# Antibody Fv substitutions against a bacterial PilZ domain-containing protein

Target, a bacterial PilZ domain-containing protein: MSERINVIFSSTNKNFLYNCEIPISMLPRIGERIRLSIPGHSDIRCYVEDMEWQYAELEKRIDISIVARIKMLQED

Starting Fv: VH: EVQLQQSGPELVKPGASVKISCKASGYTFTDYSMNWVKQSPEKSLEWIGEMLPKINRATYNQNFKAKATLTVDQSSSTAYMQLKSLTSEDSAVYYCARLPIMIDGSSYYGMDVWGTGTTVTVSS VL: DIQMTQSPASLSASVGATVTITCRTSENIEKWLAWYQQRQGKSPQLLVYAADKLADGVPSRFSGSGSGTQYSLKINSLQSEDVARYYCQHYYDFPYTFGGGTQLEIK

The two are predicted to dock like this:
């Protein structure tokens, strides 16, 4: 089952926010590494520190908040 | 024109609370975090915390976690900071300042727009 | 917490001089550093971000440099309107911290 869910990435160590939809079957687990490949942007390497279900009554949807630690890449 | 208009000066007694507003205009409110900074009479600057308006999430400097509460009203593009249990050590100028939210692990700007400042004076 | 050591605490120089304010950090902050100018009675204004990039509208006589744990703000051709207090600040990790400030005066 690949129902998509709204996911909001934020960071414990950087002023970072990224909103996307991913299949619920592909949600990462705490401690897993993620590479975010966003068109037009450099890849972001991070790992998941926390996850939280968010039921947004006003928006009538379930969001997943992923709190990640961003590992900065060396500047090219 | 990008502006951060803060509420006016506050003169309060010890033990009281104040709520400072910071109304944003001229930009997309949710593209920036809102930061709060204390400037002491000795001119030192301390970061109090950061509000991410899009997800209503605050991150605090540990030194202010028991003192400050950050909130936001997206519909009015206004950020708020409540300071509680005021003492003379809380007398300062308080600024809001926006910071671009990064997407790719880099920031292209610092705190590029600062609010007008709110003077809080705690007197006996 | 990343500590920011800014020097000198005060600085006096003649119009036309070149001055340099330094900021040393307790950890590598990877150029996530800003410089602010605060004129008497005004809010701070961004001068430099990302260690070496000028904010919009800032005169080119201002420049930033540095990497790792050592950063500088340079003002060429000092002018009377540059009388202000200057701060460095990192935005690398929480909590963000500021240098102690440098008061610049014209002698």
């Amino acid at each position: 089952m690949s129902e998509r869910i709204n996911v909001i990435f934020s960071s414990t160590n950087k002023n970072f926010l990224y909103n996307c939809e991913i299949p619920i079957s592909m949600l990462p687990r705490i401690g897993e590494r993620i590479r975010l490949s966003i068109p037009g942007h450099s890849d972001i390497r991070c790992y998941v520190e926390d996850m939280e279900w968010q039921y947004a009554e006003l928006e009538k949807r379930i969001d997943i908040s992923i709190v990640a630690r961003i590992k900065m890449l060396q500047e090219d | 024109e990008v502006q951060l208009q803060q509420s006016g000066p506050e003169l309060v007694k010890p033990g009281a609370s104040v709520k400072i507003s910071c109304k944003a205009s001229g930009y997309t409110f949710t593209d920036y975090s809102m930061n709060w900074v204390k400037q002491s009479p000795e001119k030192s600057l301390e970061w109090i915390g950061e509000m991410l308006p899009k997800i209503n999430r605050a991150t605090y400097n540990q030194n202010f976690k028991a003192k400050a509460t950050l909130t936001v009203d997206q519909s009015s593009s206004t950020a708020y900071m409540q300071l509680k249990s005021l003492t003379s050590e809380d007398s300062a100028v308080y600024y809001c300042a926006r910071l671009p939210i990064m997407i790719d692990g880099s920031s292209y700007y610092g705190m590029d727009v600062w609010g007008t400042g709110t003077t809080v004076t705690v007197s006996s | 917490d990343i500590q920011m050591t800014q020097s000198p605490a005060s600085l006096s120089a003649s119009v036309g001089a070149t001055v340099t304010i330094t900021c040393r950090t307790s950890e590598n902050i990877e150029k996530w550093l800003a410089w602010y100018q605060q004129r008497q009675g005004k809010s701070p204004q961004l001068l430099v971000y990302a260690a070496d990039k000028l904010a919009d509208g800032v005169p080119s006589r201002f420049s930033g440099s540095g990497s790792g744990t050592q950063y500088s703000l340079k003002i060429n051709s000092l002018q009377s309107e540059d009388v202000a207090r200057y701060y460095c600040q990192h935005y690398y990790d929480f909590p963000y911290t500021f240098g102690g400030g440098t008061q610049l005066e014209i002698k």

The site comprised a strand surface, including Ile8, Ser10, Asp50, Glu52 and Ser65, and loops, including Thr12–Leu17, Ile38, His41, Met72 and Leu73. Numbering is sequential along each chain. Binder residues are labelled heavy or light, and all others belong to the target.

All structures, and all judgements of whether binding rose, fell or held, were computed rather than measured. The starting Fv, the first parent sequence, could not be placed reliably on the target.

## Mutant 1

With heavy Ile55→Val, Leu99→Pro and Gly105→Lys, predicted affinity seemed about the same as that of the parent sequence. Neither design had a dependable pose, so contacts could not be compared. The substitutions were not kept.

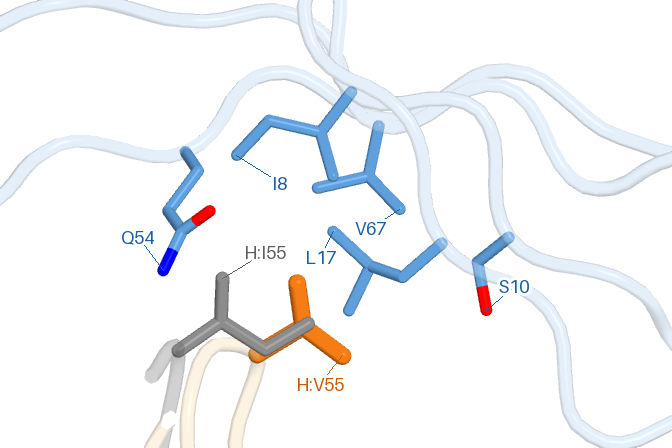
Heavy Ile55→Val, with the old side chain gray, the new one orange, and target residues including Ile8, Leu17 and Val67 blue. In every panel, a dashed line is a polar contact in that particular model; only those that persist from model to model count as bonds in the text.

## Mutant 2

Heavy Ile103→Pro and light Trp32→Glu were expected to raise affinity greatly. A defined pose emerged, in which light Glu32 in CDR-L1 formed a salt bridge with Lys14, a pairing unavailable to tryptophan. Heavy Pro103 in CDR-H3 grazed the hydrophobic group of Phe16, Leu17, Tyr18, Ile38 and Ile44. Charge pairing, a stiffer loop or both may have helped. This mutant became the parent sequence.

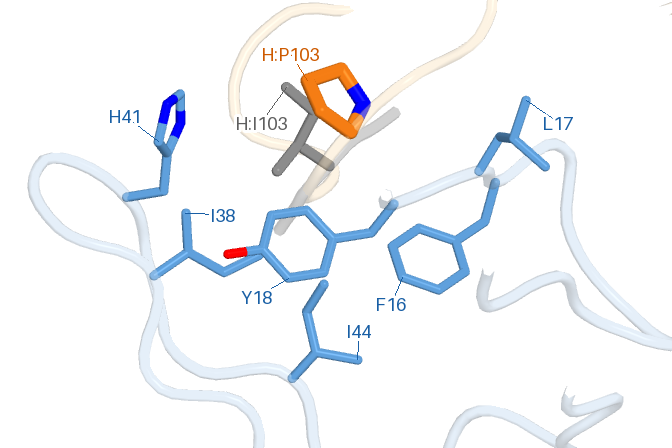
Heavy Ile103→Pro with target Phe16, Tyr18, Ile38 and Ile44.

## Mutant 3

With heavy Ile55→Tyr, heavy Arg57→Gly and light Phe94→Ser, modelled engagement faded sharply, and no reliable pose remained. Previously, heavy Ile55 had rested against Ile8 and Leu17, heavy Arg57 had hydrogen-bonded to the Ser11 backbone, and light Phe94 had covered Thr12–Asn15. Removing two large contacting side chains plausibly contributed.

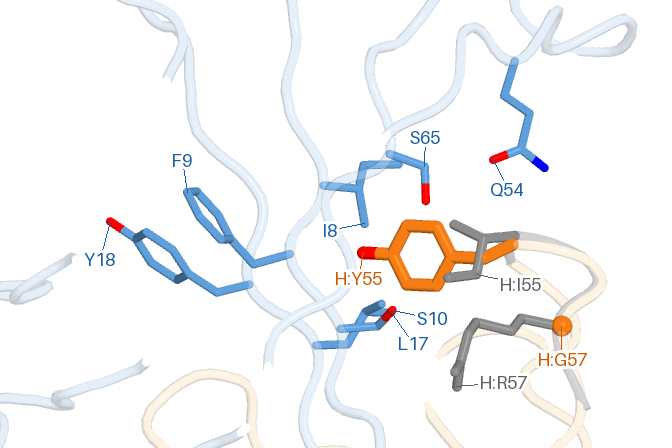
Heavy Ile55→Tyr and Arg57→Gly laid onto the earlier pose, with target Ile8, Ser10 and Leu17.

## Mutant 4

Predicted affinity appeared lower after heavy Leu99→Lys, Pro103→Asn and Tyr108→Ser. Within CDR-H3, the lysine only brushed Asn15, where leucine had packed, and the asparagine lost proline's faint contact with Ile44. Heavy position 108 had no consistent contact either way. New hydrogen bonds to Asn15 apparently failed to offset these changes and the loss of light-chain interactions with Asn13, Met72 and Leu73.

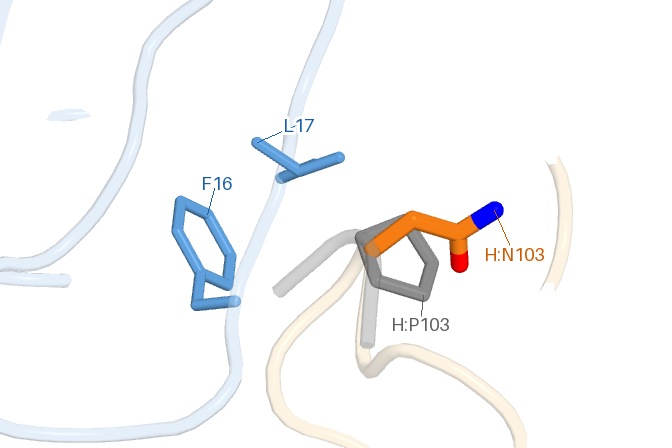
Heavy Pro103→Asn with target Phe16 and Leu17.

## Mutant 5

Heavy Pro103→Gly with light Tyr91→Arg and Tyr92→Asn was expected to lower affinity. In CDR-L3, light Asn92 kept the backbone hydrogen bond to Lys14 but lost tyrosine's contacts with Met72 and Leu73, probably through shorter reach. Light Arg91 found no stable partner, and glycine may have loosened CDR-H3. A new salt bridge between heavy Arg57 and Glu52 of the target did not compensate.

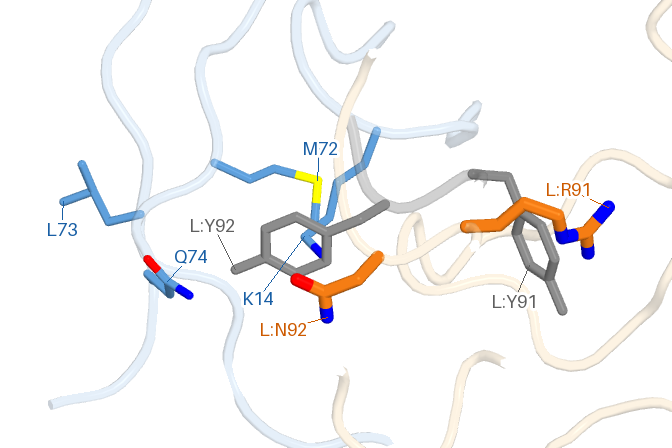
Light Tyr91→Arg and Tyr92→Asn with target Lys14, Met72 and Leu73.

## Mutant 6

With heavy Ile55→Asn, Thr59→Asn and Leu99→Met, modelled engagement intensified. In CDR-H2, heavy Asn55 stayed against Ile8 but exchanged Leu17 packing for hydrogen bonds to Ser10, Ser65 and, through its backbone, Gln54. Heavy Asn59 bonded to the Ser11 backbone and lay against Thr12, both of which threonine had only skimmed. Heavy Met99 touched Asn15 less than leucine had. The amides likely suited this hydroxyl-rich surface, although neither was tested alone. All three substitutions entered the parent sequence.

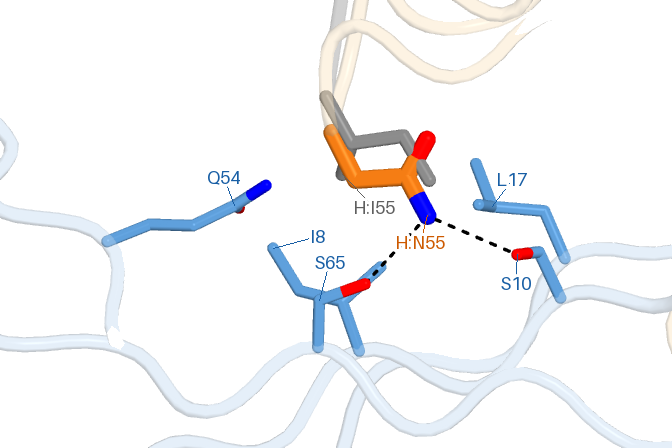
Heavy Ile55→Asn with target Ile8, Ser10, Gln54 and Ser65.

## Mutant 7

After heavy Asn55→Ile, Asn59→Thr and Asp104→Ser, computed affinity seemed far lower. The two reversions removed the hydrogen bonds to the strands, and heavy Ser104 scarcely reached His41, against which aspartate had packed. Heavy Met102 gained backbone bonds to Asn15 and Leu17 without rescuing the mutant, consistent with an important role for the CDR-H2 network.

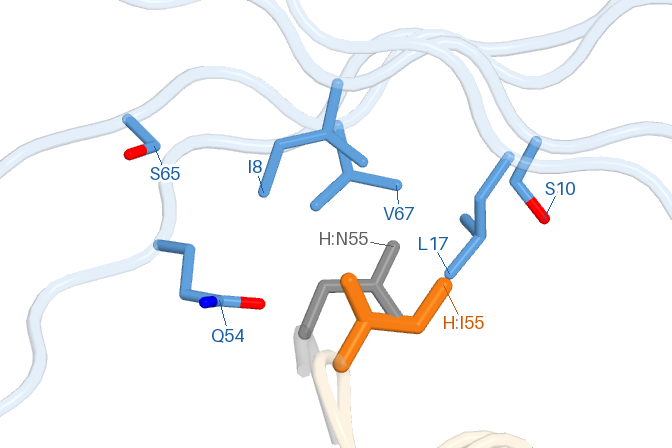
Heavy Asn55→Ile with target Ile8, Ser10, Leu17 and Ser65.

## Mutant 8

Heavy Pro100→Glu and Met102→Gln were expected to reduce affinity greatly, and the pose became uncertain. The backbone of heavy Pro100 had hydrogen-bonded to Asn15, whereas heavy Met102 had made only glancing contacts. Losing proline's constraint may have displaced that backbone.

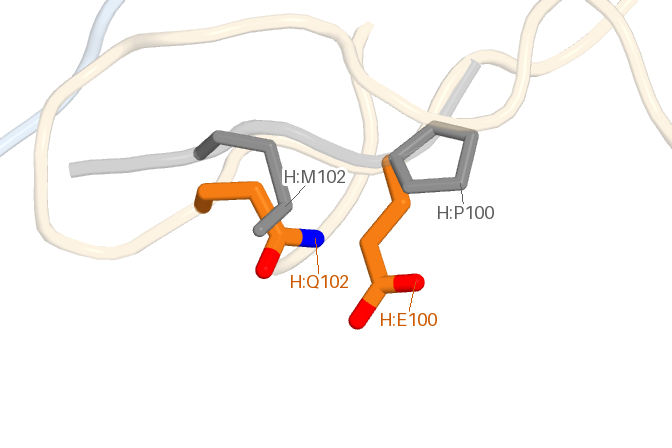
Heavy Pro100→Glu and Met102→Gln laid onto the earlier pose, with no target residue close enough to draw.

## Mutant 9

With heavy Leu52→Val, Asp104→Glu and Gly105→Phe, predicted engagement fell steeply, leaving no dependable pose. The leucine had lightly touched Ser10, Asn15 and Phe16, the aspartate had met His41, and the glycine backbone had bonded to Lys14. A phenyl ring may not have fitted where the loop ran so close to the target.

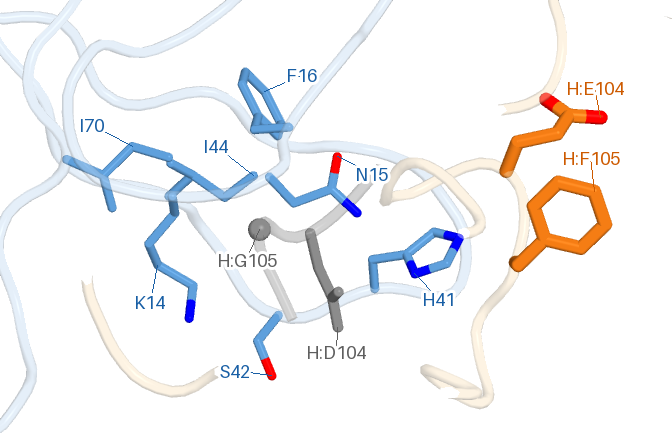
Heavy Asp104→Glu and Gly105→Phe laid onto the earlier pose, with target Lys14, Phe16 and His41.

## Mutant 10

Heavy Asn55→His with light Tyr91→Gly seemingly gave far lower predicted affinity than the parent sequence. Heavy His55 lay against Ile8 and Leu17 but made none of asparagine's hydrogen bonds, suggesting that polarity alone was insufficient. The heavy Arg57 salt bridge to Asp50 also disappeared. Light Gly91, like tyrosine, only grazed Lys14, although it may have altered its loop.

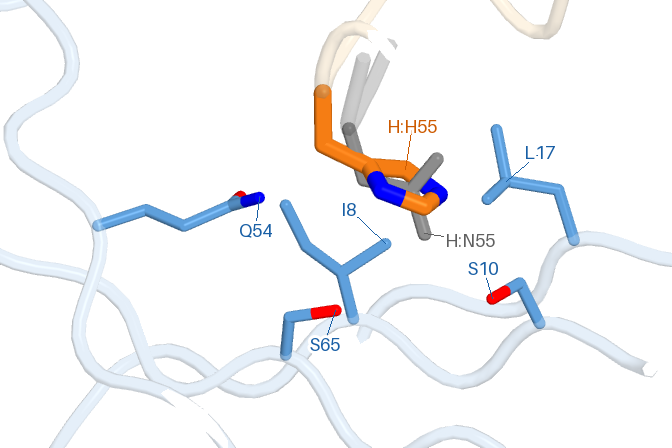
Heavy Asn55→His with target Ile8, Ser10, Leu17 and Ser65.

## Mutant 11

Heavy Ser33→Arg, heavy Pro100→Leu and light Phe94→Val were expected to weaken binding severely, and the Fv could no longer be placed reliably. All three original residues had contacted Asn15: the CDR-H1 serine and the proline backbone by hydrogen bonds, the phenylalanine by packing. Two larger side chains and a lost ring probably spoiled this enclosure.

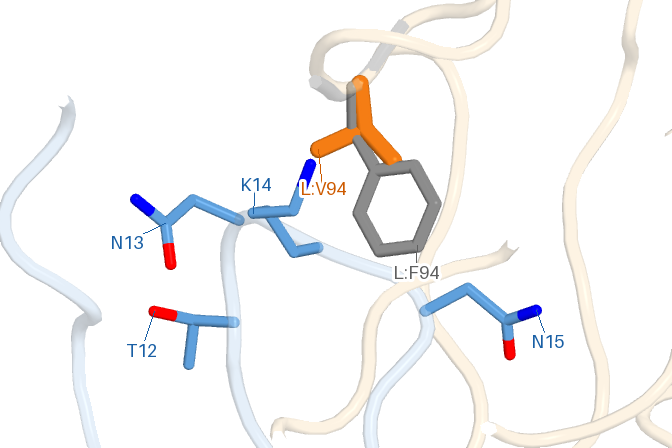
Light Phe94→Val laid onto the earlier pose, with target Thr12–Asn15.

## Mutant 12

With heavy Met102→Ile, heavy Pro103→Asn and light Glu32→Phe, modelled engagement faded markedly. Uncharged light Phe32 could not maintain the Lys14 salt bridge. Heavy Asn103 left Ile38 and His41 to bond with the Asn19 backbone, while heavy Ile102 merely brushed Leu17, suggesting that CDR-H3 had shifted.

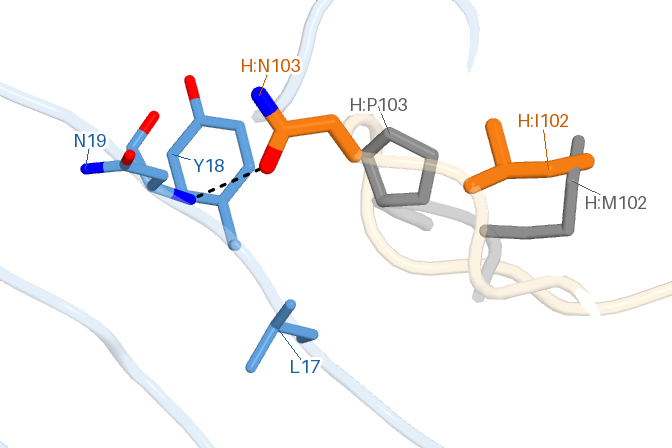
Heavy Met102→Ile and Pro103→Asn with target Leu17, Tyr18 and Asn19, the old binder laid onto the new pose.

## Mutant 13

Computed affinity appeared far lower after heavy Arg57→Tyr, heavy Ile101→Leu and light Tyr96→Arg. No trustworthy pose was found. Heavy Arg57 had paired with Asp50 and Glu52, salt bridges that tyrosine cannot form. Heavy Ile101 had covered Asn15–Leu17 and light Tyr96 had skimmed Asn15, so altered shape or added charge there may also have mattered.

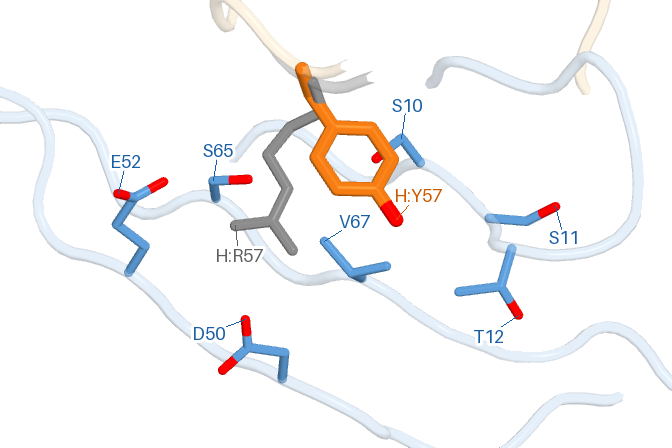
Heavy Arg57→Tyr laid onto the earlier pose, with target Asp50, Glu52 and Val67.

## Mutant 14

Heavy Leu52→Ile, heavy Pro103→Gly and light Glu27→Leu were expected to lower affinity greatly. Heavy Ile52 gained packing against Leu17, and light position 27 remained marginal beside Gln74. Heavy Gly103 only grazed Ile38 and His41, making the loss of proline's packing and rigidity a plausible cause.

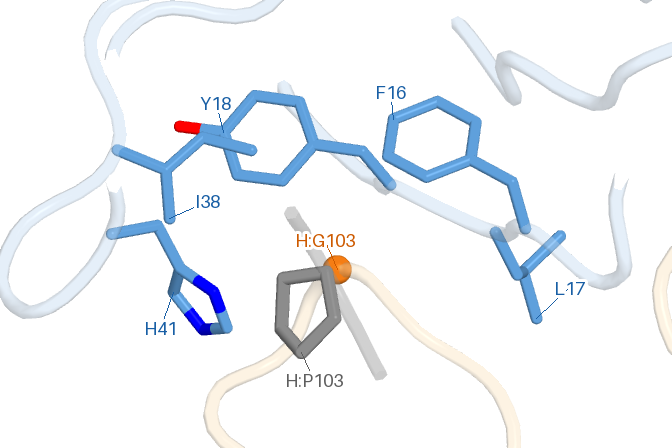
Heavy Pro103→Gly with target Phe16, Ile38 and His41.

## Mutant 15

With heavy Asn55→Arg, heavy Asp104→Ser and light Tyr96→Ser, predicted engagement dropped sharply and the pose was unresolved. Arginine was probably too long to reproduce asparagine's bonds to Ser10 and Ser65. The new serines replaced residues that had packed against His41 and brushed Asn15, respectively.

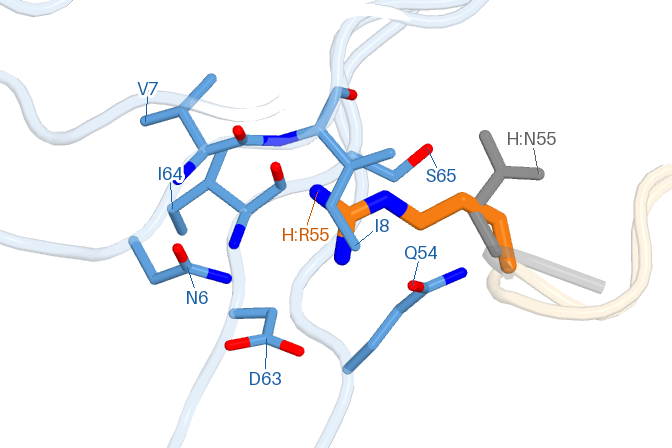
Heavy Asn55→Arg laid onto the earlier pose, with target Ile8, Gln54 and Ser65.

## Mutant 16

After heavy Asn55→Tyr and Pro103→Phe, predicted affinity seemed far below that of the parent sequence. No reliable placement remained. The aromatic rings may have crowded both the polar site around Ser10 and the surface at Ile38 and His41 that proline had occupied.

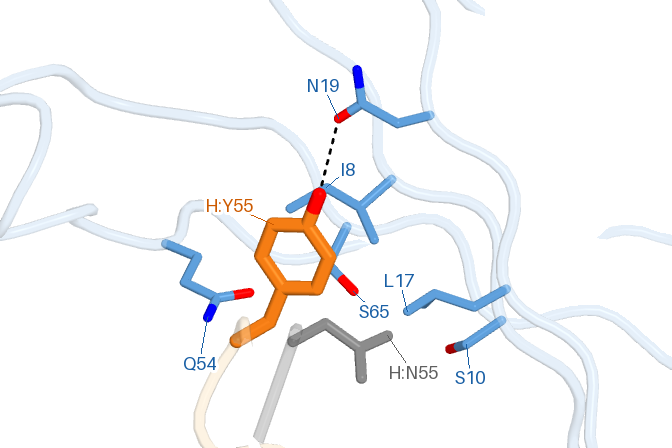
Heavy Asn55→Tyr with target Ile8, Ser10, Gln54 and Ser65.

## Mutant 17

Heavy Ile101→Pro, heavy Met102→Gln and light Tyr96→Ile were expected to raise affinity. Heavy Pro101 preserved packing against Asn15–Leu17, while heavy Gln102 replaced methionine's glancing contacts with backbone-to-backbone hydrogen bonds to Asn15 and Leu17. Light Ile96 gave up a faint Asn15 contact. Proline may have set the loop for backbone pairing; the glutamine, also present in mutant 8, did not guarantee a gain. All three substitutions were kept.

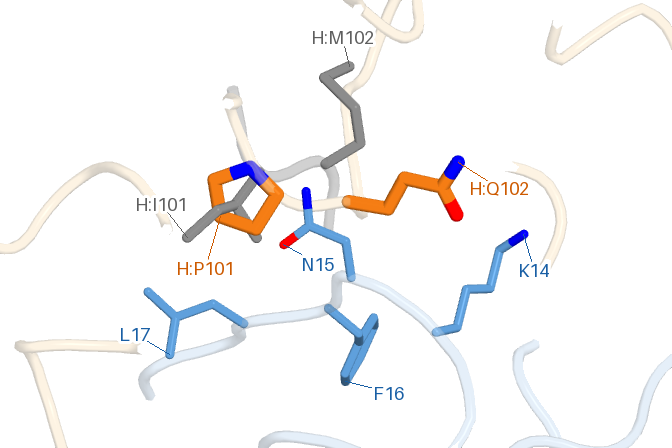
Heavy Ile101→Pro and Met102→Gln with target Lys14–Leu17.

## Final design and target preferences

Mutant 17, which inherited the substitutions of mutants 2 and 6, was the best design and was predicted to bind far better than the starting Fv.

Final Fv: VH: EVQLQQSGPELVKPGASVKISCKASGYTFTDYSMNWVKQSPEKSLEWIGEMLPKNNRANYNQNFKAKATLTVDQSSSTAYMQLKSLTSEDSAVYYCARMPPQPDGSSYYGMDVWGTGTTVTVSS VL: DIQMTQSPASLSASVGATVTITCRTSENIEKELAWYQQRQGKSPQLLVYAADKLADGVPSRFSGSGSGTQYSLKINSLQSEDVARYYCQHYYDFPITFGGGTQLEIK

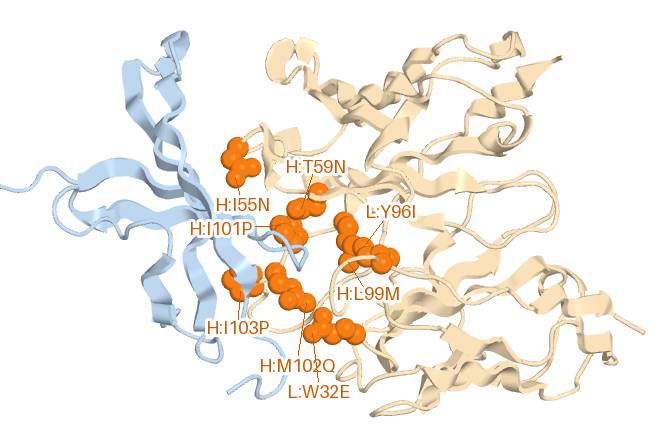
The final complex, with the target pale blue, the binder pale orange and side chains differing from the start as orange spheres.

Because substitutions were always combined, preferences at single positions remain inferences. Along the strands, the predictions favored compact amides at heavy 55 and 59 for Ser10, Ser65 and the Ser11 backbone, and a positive heavy Arg57 opposite Asp50 and Glu52.

At the target's loops, they favored a constrained CDR-H3, with prolines at heavy 100, 101 and 103, backbone pairing at heavy 102 and glycine at heavy 105. Heavy Pro103 finally packed against Phe16, Tyr18, Ile38, His41 and Ile44. Small, polar heavy Ser33 served Asn15, acidic light Glu32 paired with Lys14, and aromatic residues at light 92 and 94 covered Met72 and Thr12–Asn15.

The predictions disfavored combinations that put bulky or hydrophobic residues at heavy 55, replaced the prolines at heavy 100 or 103, enlarged heavy 33 or 105, removed either charged anchor, or stripped the rings from light 92 or 94.